The target was dihydrofolate reductase from Verrucomicrobiota.

Target sequence: MITIVAMTPSRVIGYRNAIPWRLPEDLRWFKQTTLGHPVLMGRKTFESLGKPLRGRANLVVSRTFSFDGVEMIPSLARFEPGRYEREVFVIGGAEIYRALLARCRQLLVTHIKAEYPGDAFFPAYEHLFRPTEEICDAGEFRIVRYERVEKMPQAEKCRK

Starting minibinder sequence: MSDEEIFKKLTQEEFDELLRDGAIQSLEDLLREAGKNGLIPKEVRDAVKESVKNEEAKKKAFEVLQKYFKKGKLSQRLLNRLLFLIFID

All structures and binding effects described here were predicted by computation, and none was measured.

## Candidate 1

Q66T+D89N was predicted to diminish binding, and the starting design remained the baseline. In the binder, Q66 on helix 5 had only grazed target R22, while the terminal D89 formed a salt bridge with target K51 and hydrogen bonds with K31 and R54. The variant could not be placed reliably on the target, so its contacts were unknown, and neither substitution could be blamed alone.

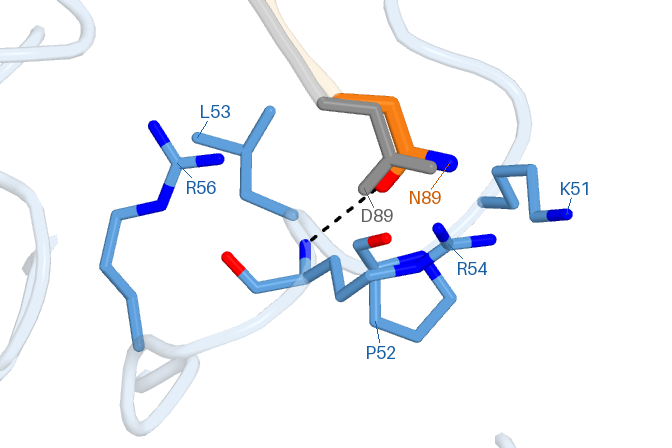
D89N beside target K51, L53, R54 and R56, with the old side chain in gray, the new one in orange and target residues in blue. These views use one predicted model apiece and draw its polar contacts as dashes; the discussion ignores those that don't recur across predictions.

## Candidate 2

With F87W+D89L, predicted affinity fell, and the pair was dropped. Binder F87, on helix 6, had rested against target P24 and L27. Tryptophan may have been too bulky there, and leucine could not reproduce the salt bridge of binder D89. Both explanations remained tentative, because the substitutions came together and yielded no dependable model of the complex.

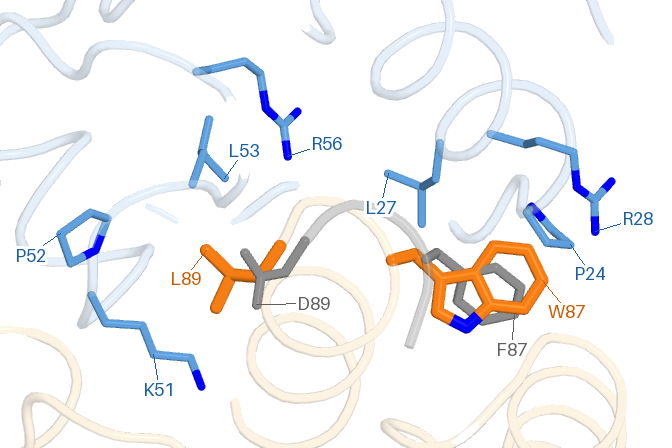
F87W+D89L with target P24, L27, R28, K51 and L53.

## Candidate 3

Q66E was predicted to boost binding and entered the baseline. Where the binder's glutamine had scarcely reached target R22, glutamate lay against the arginine and formed a salt bridge with it. The two side chains are nearly the same size, so this single substitution pointed to the added negative charge as the likely source of the gain.

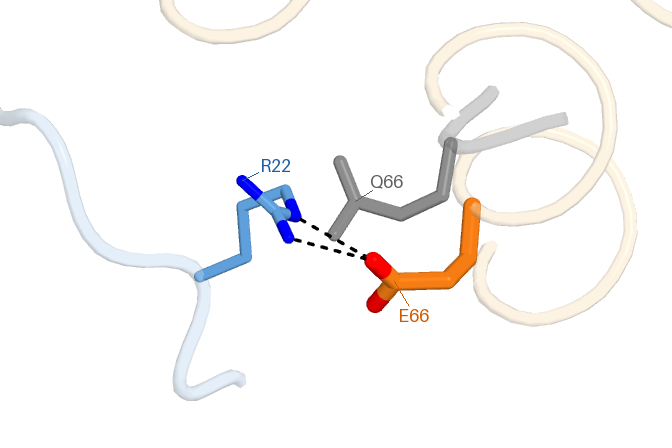
Q66E next to target R22.

## Candidate 4

The Q76W variant was expected to be a weaker binder and was not kept. On binder helix 6, Q76 had hydrogen-bonded to the backbone of target I19. Tryptophan gave up that bond to spread over target Y15, R16, A18 and P20, and binder E66 lost its packing against target R22. Broader coverage of this loop apparently did not repay the loss of a well-placed polar interaction.

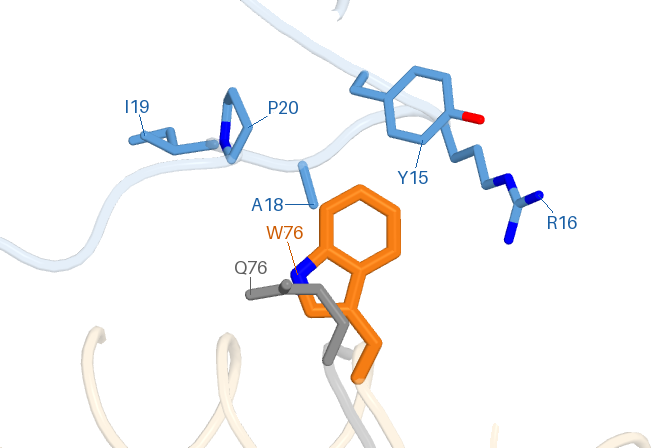
Q76W among target Y15, R16, A18, I19 and P20.

## Candidate 5

L85Y+I88L was predicted to be beneficial, and both helix 6 substitutions were carried forward. Tyrosine lay against target K51, which leucine had only brushed. Binder L88 kept the contact with target F30 and the backbone hydrogen bond to R56, but exchanged L27 for L53.

Elsewhere, binder F84 gained target I19 while losing K51 and L53, and binder E66 lost its packing on target R22. A better overall fit of the helix was plausible, though neither substitution could be credited separately.

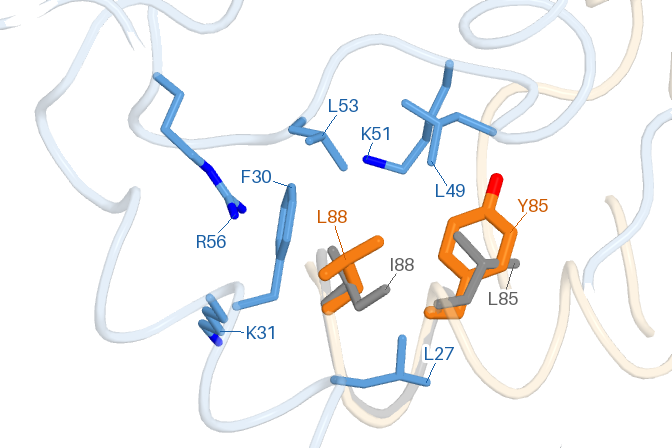
L85Y+I88L with target L27, F30, K51, L53 and R56.

## Candidate 6

Predicted affinity fell sharply with Y85W+L88Q, leaving the baseline unchanged. Tryptophan met target K51 as tyrosine had. Glutamine retained the contacts of binder L88 and added hydrogen bonds to target R56 and the L27 backbone, but it placed a polar amide against hydrophobic F30 and L53, which may have cost more than those bonds returned. Among other changes, binder K58 approached the like-charged target K31, and binder D89 lost its hydrogen bond to the backbone of target R54.

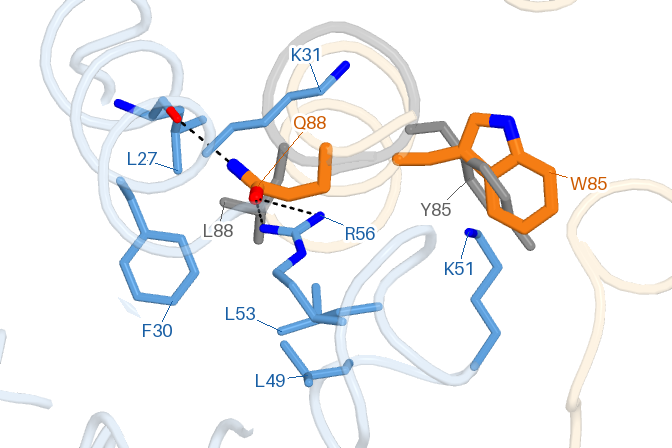
Y85W+L88Q with target L27, F30, K31, K51, L53 and R56.

## Candidate 7

N80I+R81D was predicted to be strongly deleterious and was discarded. These helix 6 residues had tied the binder to the target backbone, N80 at target I19 and R81 at target L49. Isoleucine instead leaned on target W21, and aspartate formed a salt bridge with target K51.

The binder shifted, bringing its R77 to the backbone of target S48 and L49. Binder Q76 lost its bond to target I19, and binder F69 and L79 left target R22. The new contacts seemed a poor exchange for the original anchors.

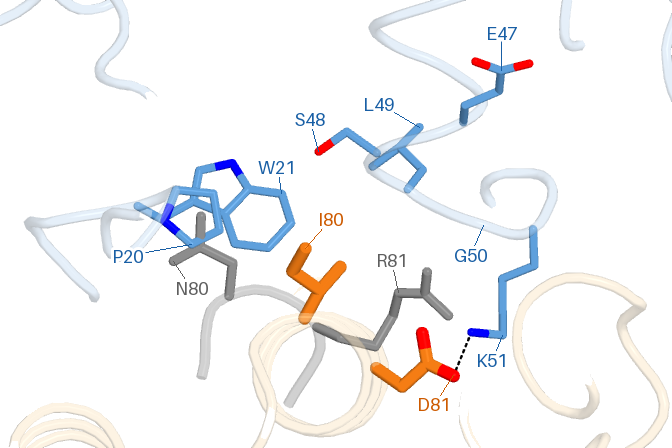
N80I+R81D near target W21, L49, G50 and K51.

## Candidate 8

The D21S+D89Q variant was predicted to bind more tightly and became the baseline. Binder position 21, on helix 2, had no persistent target contact before or after. At the terminus, glutamine surrendered salt bridges with target K51 and R54, but packed against K51 and L53, kept the hydrogen bonds to K31 and R54, and added one from its own backbone to R54. A negative charge was therefore dispensable here, although a contribution from D21S could not be excluded.

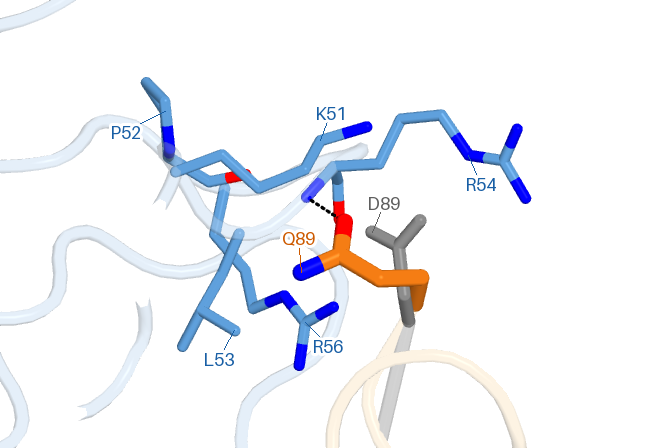
D89Q beside target K51, L53 and R54.

## Candidate 9

K59Q+F87E was predicted to diminish binding severely, so the baseline stood. Binder K59, on helix 5, had made no lasting contact, whereas the ring of binder F87 covered target P24, L27 and R28. No trustworthy arrangement of the complex emerged. Putting a carboxylate on a largely nonpolar patch seemed the likelier cause, even with an arginine nearby, but F87E was not tested alone.

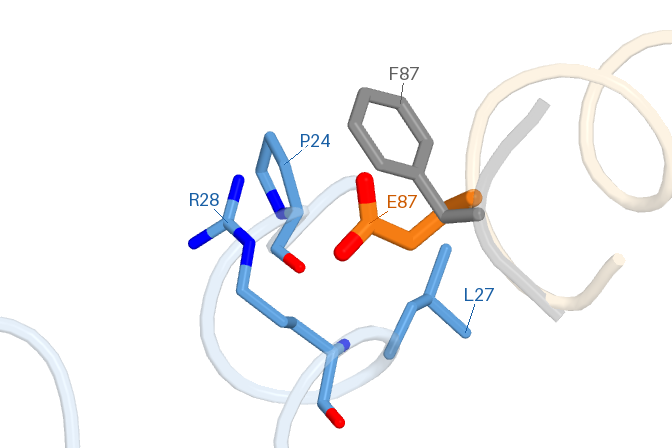
F87E facing target P24, L27 and R28.

## Candidate 10

Predicted affinity rose with R20S+L79M, and both substitutions were retained. On binder helix 2, R20 had formed a salt bridge with target E47, while serine only skimmed N17 and E47. On helix 6, methionine rested against target R22 just as leucine had. Binder Q89 also lost the hydrogen bond from its backbone to target R54. These changes, mostly losses, did not explain the improvement.

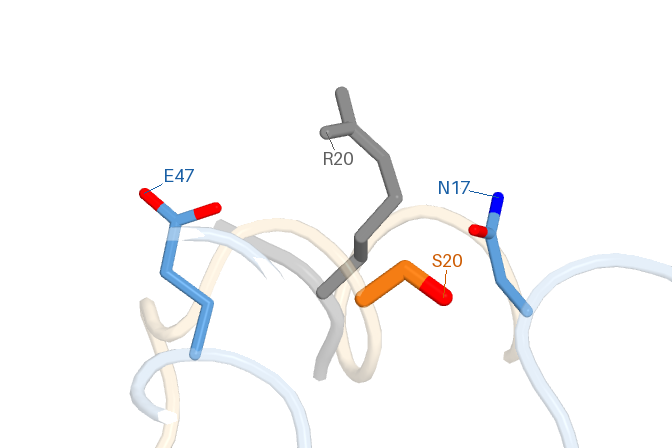
R20S near target N17 and E47.

## Candidate 11

The N80L+L88Q variant was expected to be a much weaker binder and was set aside. Its position on the target was too uncertain to assign contacts. Leucine could not supply the side-chain hydrogen bond from binder N80 to the target I19 backbone, and glutamine replaced a leucine nestled among target L27, F30 and L53. Both candidates containing L88Q had now fared very poorly, which cast suspicion on it without isolating its effect.

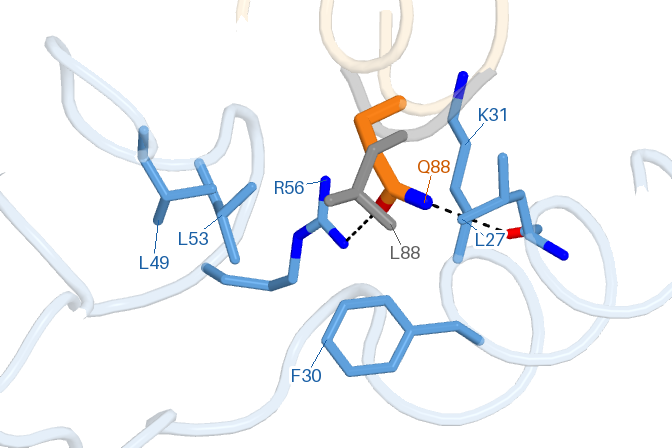
L88Q with target L27, F30, L53 and R56.

## Candidate 12

With S20Y, the binder was predicted to bind more weakly, and serine stayed. Tyrosine packed against target N17 and hydrogen-bonded to it, where serine had made only glancing contact. The added contacts did not account for the decline. Since arginine had also been replaced in a favorable pair, binder position 20 may simply have suited a small side chain.

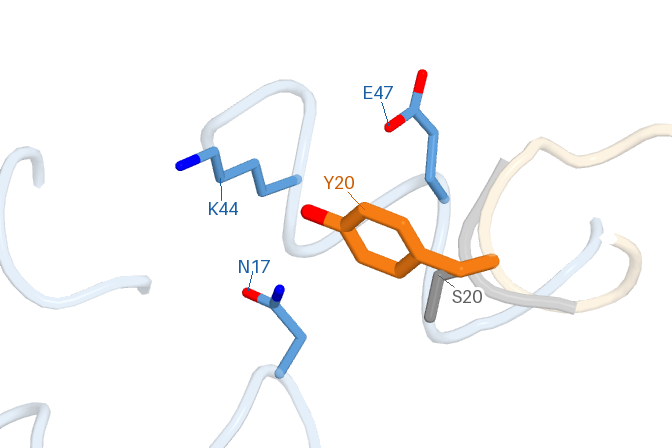
S20Y near target N17, K44 and E47.

## Candidate 13

Y85A+L88I was predicted to be roughly neutral and was not adopted. Alanine lost the tyrosine's contact with target K51, while isoleucine matched leucine's contacts with L27, F30, L53 and R56. Binder R81 lost hydrogen bonds to the backbone of target E47 and S48, and binder Q89 lost one to target K31. The ring at binder position 85 thus appeared nonessential, at least alongside I88, though opposing effects might have cancelled.

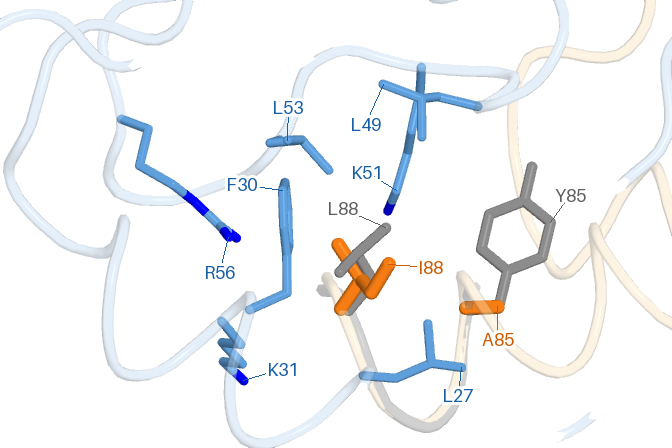
Y85A+L88I with target L27, F30, K51, L53 and R56.

## Candidate 14

R77L left predicted affinity about the same, and the baseline kept arginine. This helix 6 residue of the binder traded a hydrogen bond to the backbone of target R16 for nonpolar contact with A18. Either the two interactions were of similar value or neither contributed much.

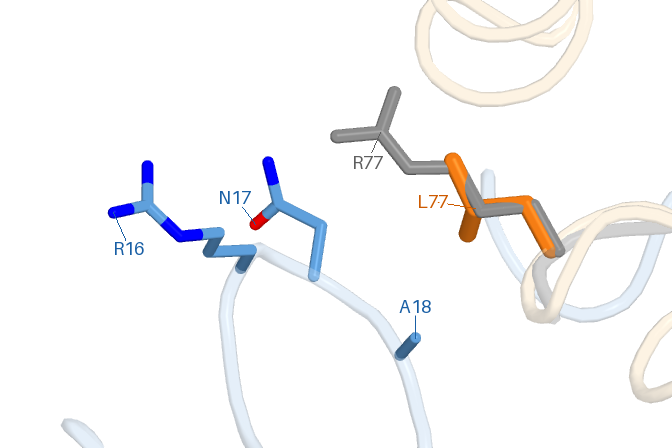
R77L beside target R16, N17 and A18.

## Candidate 15

E66K+Q76D was predicted to be highly deleterious and was rejected. Lysine at binder position 66 lost both the salt bridge and the packing with target R22. Binder D76 formed its own salt bridge with that arginine, but lacked glutamine's packing on target A18, I19 and P20 and its bond to the I19 backbone. The earlier single substitutions at these positions suggested that both losses mattered.

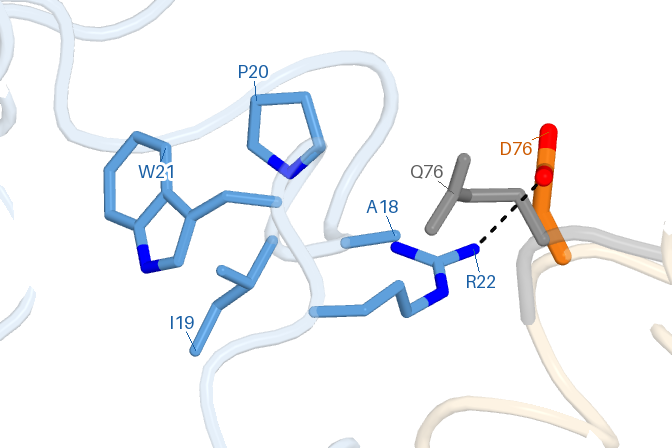
Q76D among target A18, I19, P20 and R22.

## The best design and what the predictions favored

Candidate 10 was the best overall and was predicted to bind far more tightly than the start. It carried R20S+D21S+Q66E+L79M+L85Y+I88L+D89Q.

Final sequence: MSDEEIFKKLTQEEFDELLSSGAIQSLEDLLREAGKNGLIPKEVRDAVKESVKNEEAKKKAFEVLEKYFKKGKLSQRLMNRLLFYIFLQ

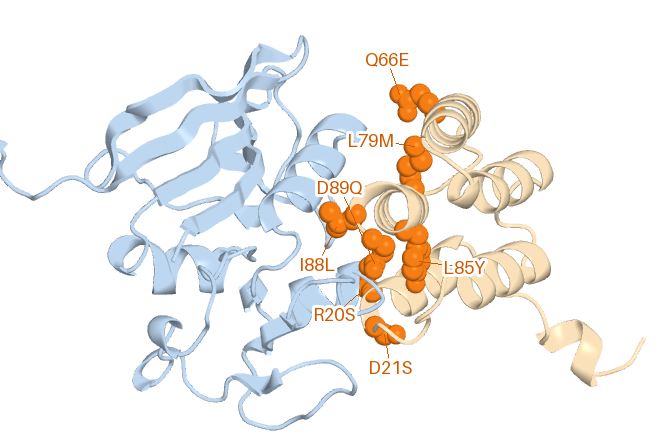
The whole final complex, with the target in pale blue, the binder in pale orange and side chains that differ from the start as orange spheres.

Binder helix 6 carried most of the modelled interface. The predictions favored hydrophobic side chains near its end, with F87 against target P24 and L27, and leucine or isoleucine at 88 against target L27, F30 and L53. Binder F84, never varied, contacted target I19, L27, S48 and L49. Earlier in the helix, they favored side chains able to hydrogen-bond to the target backbone: Q76 and N80 at target I19, and R81 at target E47 and S48.

On helix 5, glutamate at 66 was the one gain isolated by a single substitution. It paired with target R22, against which binder F69, M79 and L83 also packed. Serine at binder position 20 and glutamine at 89 were favored in the combinations tried, while 77 tolerated leucine and 85 tolerated alanine alongside I88.

The predictions argued directly against bulky aromatics at binder positions 20 and 76. On the less certain evidence of paired substitutions, they also argued against polar replacements at 87 and 88, a positive charge at 66, and giving up the hydrogen bonds from 76, 80 and 81 to the target backbone in exchange for new packing or salt bridges.